Designing a minibinder against Anaplasma marginale RsfS

The site on the ribosomal silencing factor RsfS from Anaplasma marginale posed a mixed chemical problem: a binder had to cover aromatic and aliphatic side chains while accommodating nearby charges and backbone polar groups. Nothing was assayed, and every structure and binding effect here was computed.

Target sequence: MFGGFSVPGYTELKDSVVAVLDEHSASDIVVLDVAGRCQLTEHMIIASGNSSTHVKSLVEHIKKKVSKSGKVLVEGLRDGNWVVISMEGVIVHIFRPEVRSYYRLEELWSHSSRESAQCAGA

Starting 91-residue binder: MSESIERRIERLRRREKREKLLFLHLALLGLYAIEEKNPSAAARVREFRKDLKKMYRSNSSEESFERFLKSLERFSDEELEVLLDYLEGPQ

Predicted structure:
């Protein structure tokens, strides 16, 4: 299962990560197609784990799922409050719910898109 | 007030070195907050975002943080406090 990801398959990689999150009971899974609005990645996935232990578990399952797809960088794992997983074409954010509510990260990309559309209309 | 901002920035150097991607996202959130409070800052925020992307792609972390410091010159002390609050994280 974990071998053989093709480089053009960022959508398949994103779908695989969503499936892992769903299978392991992550909540409030949001997928943003940010190509053209964000130069960091093409897909951004945001989800919640109900405890620091659950967040860390979700990260491990994702790492195992994508281990053959290329470089994987993980930051924030020690605390388990907000973990970022970066891979080619996909960035995953896994939060504790209270931390997610504080930062409201998905609004960053929604407002940037709205502001760009408004400026284009002017 | 300027000495307080300077000390806060120095502590952030260690955090950026340790957690570059998280630091980048916190900076983007802080810039969004600056623009919400002061819409006239929109052009300066846009230029800062360009600087952040260049910094993130840089091979040198020391050069990257120094570019970040130079980019802070775009903002007033009031705007910098907003940004620093985000970069330091919640209570």
């Amino acid at each position: 299962m974990f071998g053989g990801f093709s480089v053009p398959g960022y959508t398949e990689l994103k779908d695989s990560v969503v499936a892992v999150l769903d299978e392991h009971s992550a909540s409030d899974i949001v997928v943003l197609d940010v190509a053209g609005r964000c130069q960091l990645t093409e897909h951004m996935i945001i989800a919640s784990g109900n405890s620091s232990t659950h967040v860390k578990s979700l990260v491990e399952h994702i790492k195992k799922k994508v281990s053959k797809s290329g470089k994987v960088l993980v930051e924030g794992l020690r605390d388990g409050n907000w973990v970022v997983i970066s891979m080619e074409g996909v960035i995953v954010h896994i939060f504790r719910p209270e931390v997610r509510s504080y930062y409201r990260l998905e609004e960053l990309w929604s407002h940037s898109s709205r502001e760009s559309a408004q400026c284009a209309g002017a | 007030m300027s000495e307080s901002i300077e000390r806060r920035i120095e502590r952030l150097r260690r955090r950026e070195k340790r957690e570059k991607l998280l630091f980048l996202h916190l900076a983007l959130l802080g810039l969004y907050a600056i623009e919400e409070k002061n819409p006239s800052a929109a052009a300066r925020v846009r230029e800062f975002r360009k600087d952040l992307k260049k910094m993130y792609r840089s091979n040198s972390s020391e050069e990257s943080f120094e570019r970040f410091l130079k980019s802070l010159e775009r903002f007033s002390d009031e705007e910098l406090e907003v940004l620093l609050d985000y970069l330091e994280g919640p209570q």

The binder's second helix lay across target Trp82, Tyr103 and Leu108, and its first residues made backbone hydrogen bonds to target Glu75. Each variant was built from and compared with the reference, the best design up to that point. All mutations were in the binder.

Variant 1. Leu22Ala/Leu29Gly shortened two leucines of the second helix. Leu22 had packed against target Glu75, Trp82 and Val84, and Leu29 against target Trp82, Tyr103, Leu105 and Leu108. Predicted affinity was much lower. The binder shifted, with Ala22 keeping only Trp82 and its backbone bond to Glu75, and Gly29 merely grazing Leu108. Lost hydrophobic contact was the likely cause, and glycine may also have loosened the helix.

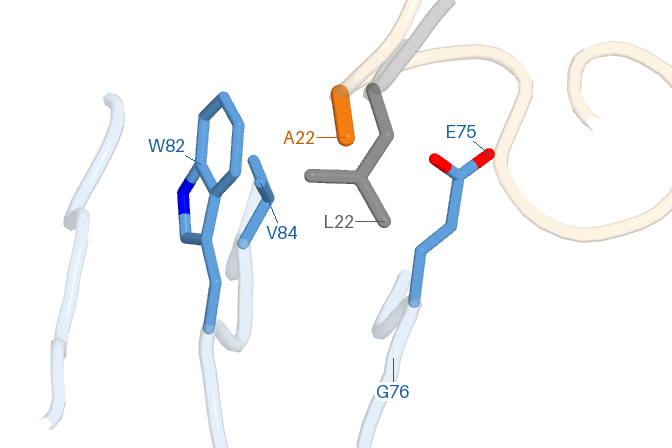
Leu22Ala near target Glu75, Trp82 and Val84, with the old side chain gray, the new one orange and target residues blue. Each close-up shows one of several predicted models, with close polar atoms joined by dashes; the text counts only contacts that most of the models share.

Variant 2. Leu22Tyr/Tyr56Phe replaced the same Leu22 and removed the hydroxyl from Tyr56, which rested on target Leu40 from the third helix. The pair was expected to reduce affinity. Both new residues kept their predecessors' partners, so the contacts did not explain the loss.

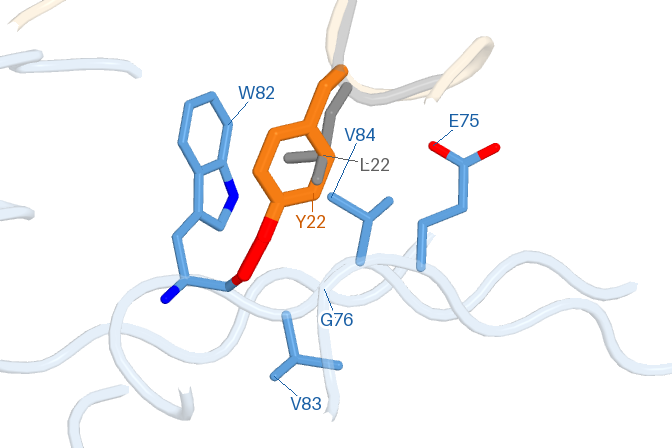
Leu22Tyr beside target Glu75, Trp82 and Val84.

Variant 3. Leu26Ile/Glu35Asp altered a leucine lying against target Trp82 and Tyr103 and a glutamate with no lasting contact. Predicted binding was essentially unchanged, and the reference stayed. Ile26 touched the same rings, while Asp35 hydrogen-bonded to target Ser116. Both positions appeared to tolerate these conservative swaps.

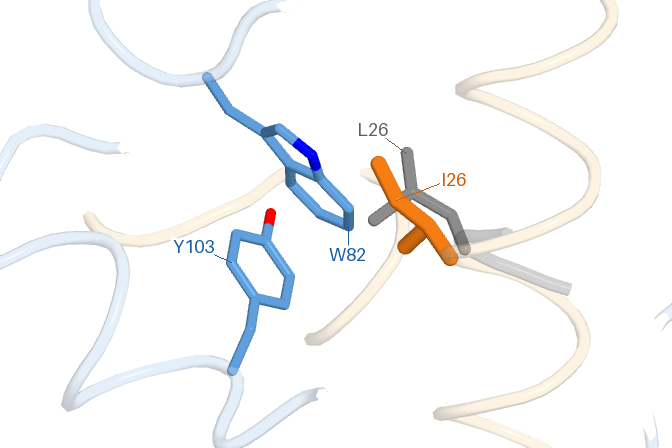
Leu26Ile with target Trp82 and Tyr103.

Variant 4. Leu29Phe/Tyr56Trp enlarged the leucine on the target's hydrophobic patch and the tyrosine on target Leu40. This was predicted to diminish binding sharply. In a shifted pose, Phe29 reached target Met44, His93 and Trp109 but left Tyr103 and Leu108, and Trp56 moved to target Ser86. The larger rings probably did not fit the original arrangement.

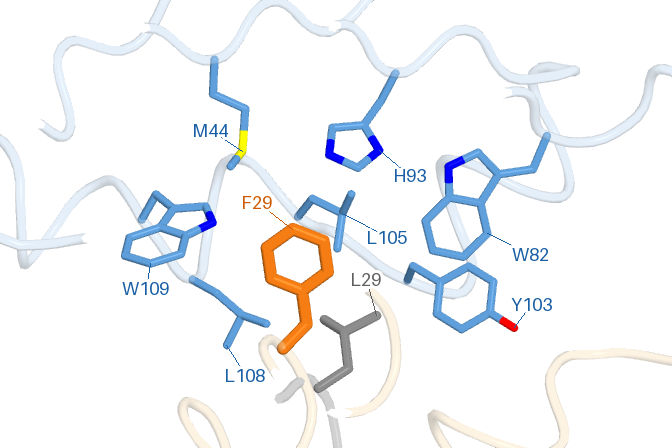
Leu29Phe among target Met44, Trp82, His93, Tyr103, Leu108 and Trp109.

Variant 5. His25Asn/Glu35Asp changed a histidine packed against target Trp82 and His93, along with the unengaged glutamate. Predicted affinity was lower. Asn25 retained only Trp82, Asp35 found no partner, and binder Leu24 lost target Leu40. Since Glu35Asp had been tolerated in variant 3, losing the histidine ring was the likelier cause.

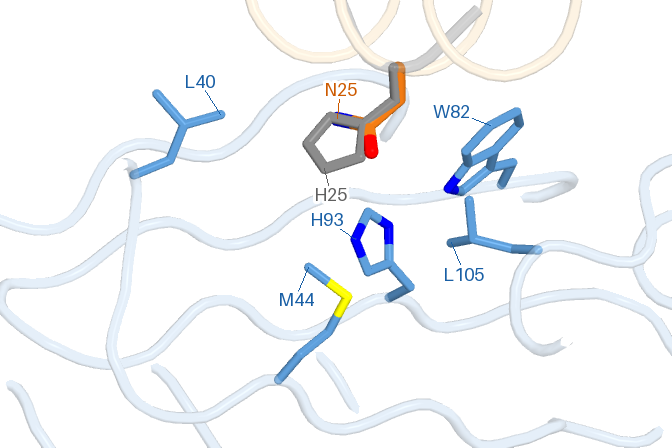
His25Asn near target Trp82 and His93.

Variant 6. Tyr32Met/Glu35Val replaced the same glutamate and a tyrosine that touched target Leu108 and hydrogen-bonded to target His111. The pair was expected to leave affinity about the same and was not kept. Met32 held only Leu108, and Val35 made no steady contact, suggesting that the His111 bond was dispensable.

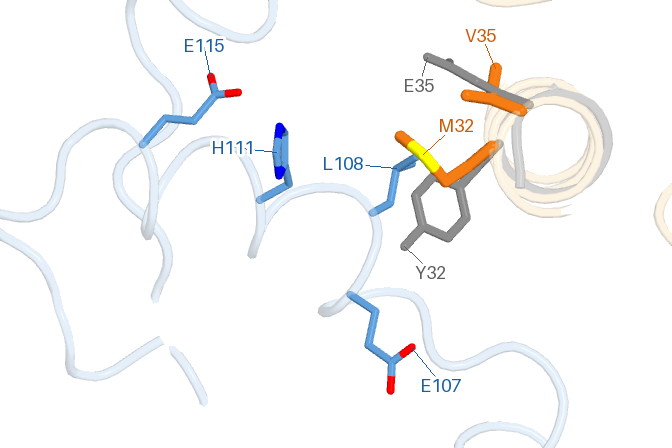
Tyr32Met/Glu35Val with target Glu107, Leu108 and His111.

Variant 7. Leu28Glu/Tyr32Leu changed two residues that both leaned on target Leu108. The mutations were predicted to impair binding. Glu28 moved against target Leu40 and Trp109, while Leu32 touched Leu108 and Trp109 but not His111. A carboxylate between those nonpolar side chains may have been costly to bury, though neither mutation was isolated.

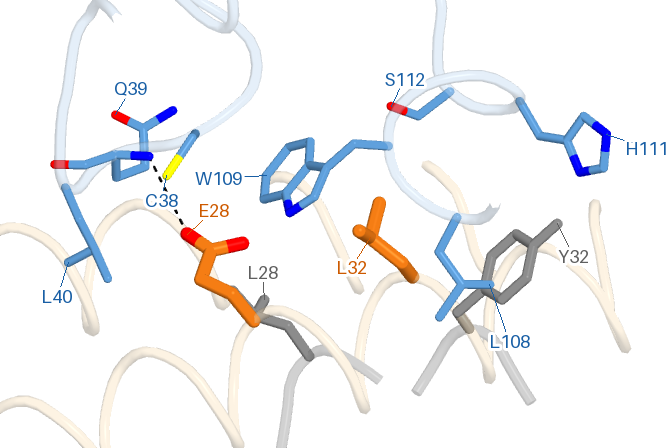
Leu28Glu/Tyr32Leu among target Leu40, Leu108, Trp109 and His111.

Variant 8. Glu19Asn/Arg67Ile altered a loop glutamate lying against target Glu75 and a fourth-helix arginine with no steady target contact. Predicted affinity was higher, and this became the reference. Asn19 only brushed target Glu75 and Gly76, and Ile67 stayed unengaged. The pose shifted, letting binder Tyr56 hydrogen-bond to target Ser86, while binder Tyr86 left target Tyr103. Relief of repulsion between the two glutamates was plausible, although Ile67 could have helped indirectly.

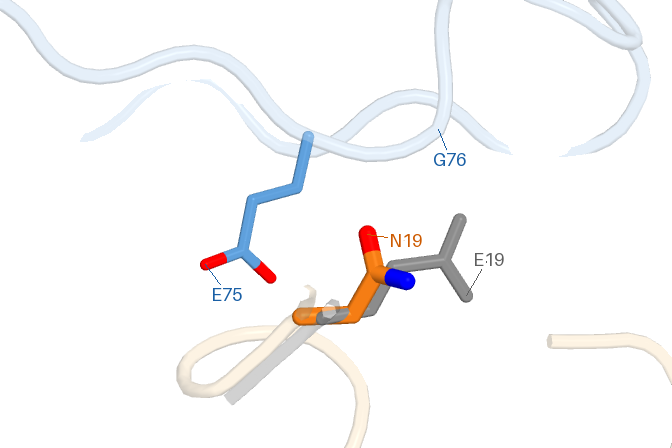
Glu19Asn beside target Glu75 and Gly76.

Variant 9. Leu26Ala/Tyr86Lys trimmed the leucine on target Trp82 and Tyr103 and replaced the now unengaged tyrosine in the fifth helix. The pair was predicted to boost binding and was carried forward. The binder moved again, and Ala26 touched only Trp82. Lys86 lay against target Tyr102 and Tyr103 and hydrogen-bonded to both, while binder Asn19 bonded to the backbone of target Gly76. Lysine's long chain and polar tip seemed suited to this aromatic edge, and the smaller alanine may have allowed the new seating.

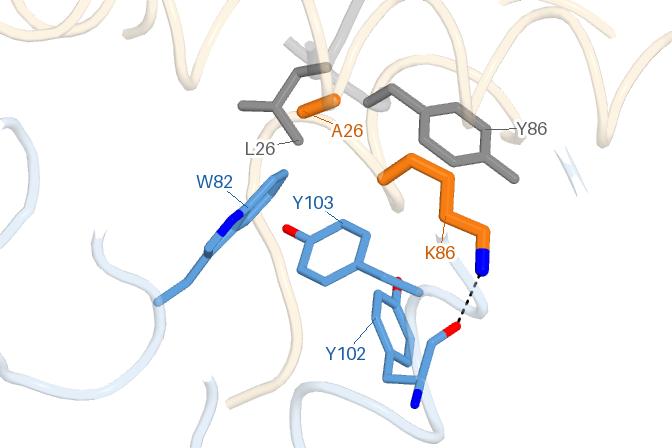
Leu26Ala/Tyr86Lys with target Trp82, Tyr102 and Tyr103.

Variant 10. Ala26Asp/Arg49Leu changed the alanine on target Trp82 and a third-helix arginine that scarcely reached target Glu115 and Ala117. Predicted affinity was far lower. The complex could not be modelled reliably, so no new contacts could be read. Position 26 had accepted three nonpolar residues, making a charge against the tryptophan the main suspect, without excluding Arg49Leu.

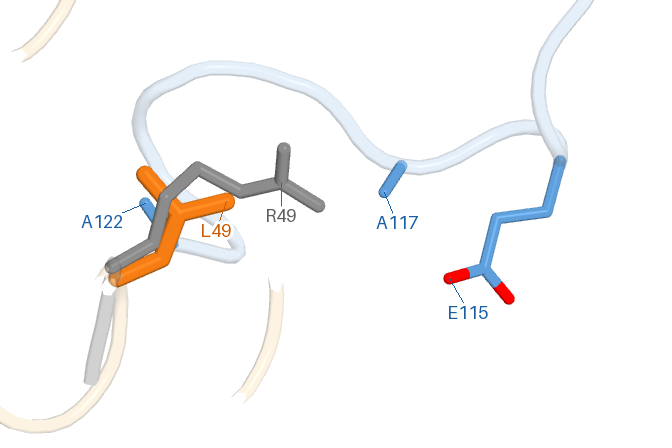
Arg49Leu near target Glu115 and Ala117, with the variant superimposed on the earlier design's pose.

Variant 11. Glu35Lys/Pro90Leu reversed the charge of the free glutamate and replaced a loop proline resting on target Tyr102 and Tyr103. This was expected to reduce affinity greatly. Lys35 had no steady partner. In an altered pose, Leu90 packed against target Trp82 and made a backbone bond to Tyr103. Losing proline's rigid fit against the tyrosines may have mattered, as may the charge reversal.

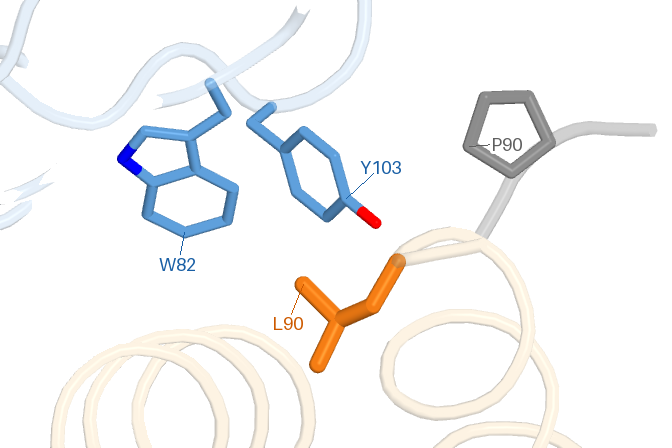
Pro90Leu near target Trp82 and Tyr103, with the old binder superimposed on the new pose.

Variant 12. Leu29Gln/Glu35Arg changed the same glutamate and the leucine now contacting target Tyr103, Leu105 and Leu108. The variant was predicted to impair binding severely. The pose shifted, and Gln29 hydrogen-bonded to the backbone of target Tyr103 and Arg104 but lost both leucines. Arg35 remained unengaged. The new bonds apparently could not repay the lost hydrophobic packing.

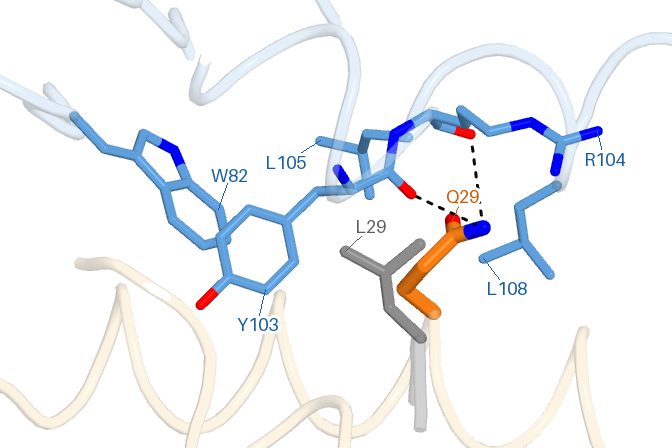
Leu29Gln among target Tyr103, Arg104, Leu105 and Leu108.

Variant 13. Leu22Tyr/Leu29Ile revisited the leucine on target Glu75, Trp82 and Val84 and the one on target Tyr103, Leu105 and Leu108. Predicted affinity was much lower. Tyr22 kept its backbone bond to Glu75 but no longer packed against it, and Ile29 lost Leu108. Both replacements were largely hydrophobic, so shape probably mattered too.

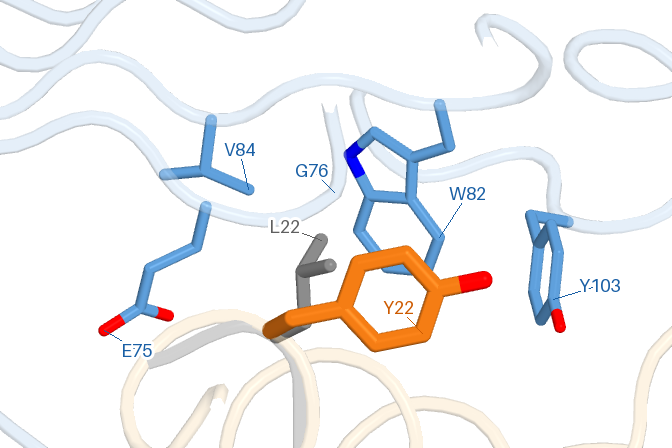
Leu22Tyr with target Glu75, Trp82, Val84 and Tyr103.

Variant 14. Leu28Asp/Ala33Arg placed charges on the second helix, where Leu28 had touched target Leu108 and Ala33 had no steady contact. The pair was expected to enhance affinity and became the reference. Asp28 still touched Leu108. Arg33 formed a salt bridge with target Glu107 and a hydrogen bond to the backbone of target Tyr103, despite the like charge of target Arg104 nearby. These bonds offered the likeliest explanation. Unlike Glu28 earlier, the shorter aspartate did not pack against target Leu40 and Trp109.

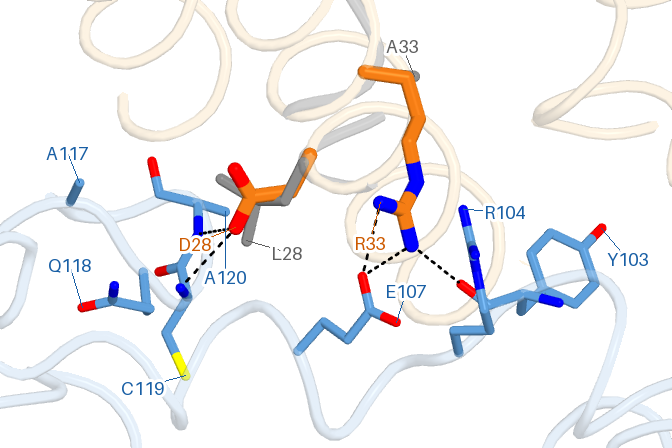
Leu28Asp/Ala33Arg with target Tyr103, Arg104 and Glu107.

Variant 15. Glu35Thr/Asp85Phe removed two acids. Glu35 had by now formed a salt bridge with target Arg114, and Asp85 made a backbone bond to target Tyr102. The changes were predicted to diminish binding. Thr35 had no steady contact. Phe85 kept the bond and packed against Tyr102, but binder Lys86 lost its packing there. The new ring may simply have displaced one contact while the salt bridge was forfeited.

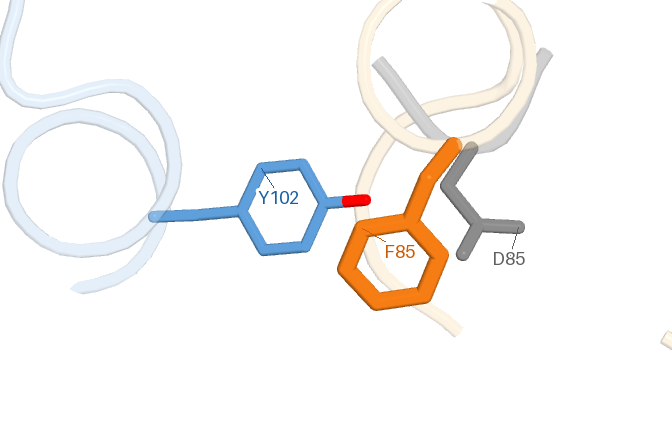
Asp85Phe beside target Tyr102.

Variant 16. Leu22Ile/Leu24Pro changed the leucine on target Glu75, Trp82 and Val84 and another that just reached target Ala120. Predicted affinity was far lower. Ile22 preserved its packing but lost the backbone bond to Glu75, and Pro24 touched target Gln118. Proline lacks an amide hydrogen and may have distorted the start of the helix, although isoleucine's branching could also have contributed.

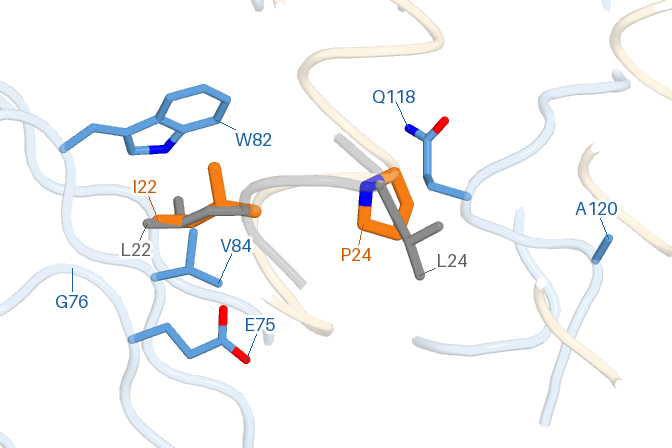
Leu22Ile/Leu24Pro near target Glu75, Trp82, Val84 and Gln118.

The best design was variant 14, carrying Glu19Asn/Leu26Ala/Leu28Asp/Ala33Arg/Arg67Ile/Tyr86Lys. Its interface was modelled with confidence, and its predicted affinity was much higher than that of the starting binder.

Final sequence: MSESIERRIERLRRREKRNKLLFLHAADLGLYRIEEKNPSAAARVREFRKDLKKMYRSNSSEESFEIFLKSLERFSDEELEVLLDKLEGPQ

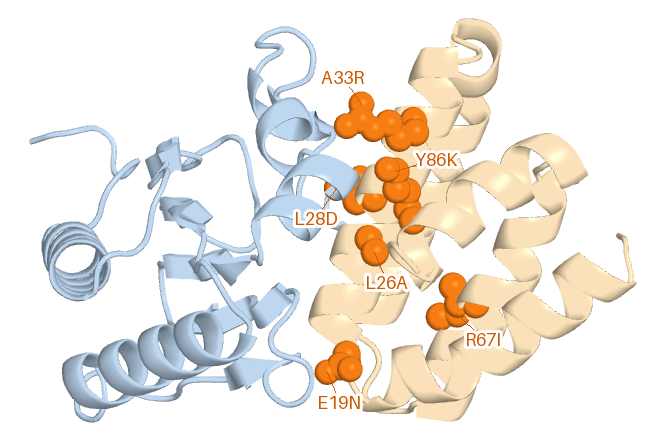
The final complex, with the target pale blue, the binder pale orange and side chains differing from the start as orange spheres.

The predictions favored a closely fitted hydrophobic center with polar bonds around its rim. Binder residues 20 to 22 anchored the helix through backbone bonds to target Glu75. Leucine was preferred at binder position 22, against target Trp82 and Val84, and at 29, against target Tyr103 and Leu105. Target Trp82 also suited a histidine ring at binder position 25 and a nonpolar residue at 26, where alanine sufficed.

At the rim, the favored binder residues were neutral Asn19 beside target Glu75, Arg33 and Glu35 opposite target Glu107 and Arg114, and Lys86 and Pro90 along target Tyr102 and Tyr103. The predictions argued against replacing Leu22 or Leu29, putting a charge at 26, introducing proline at 24 or losing it at 90. Because every variant carried two mutations, these single-position preferences remained inferences.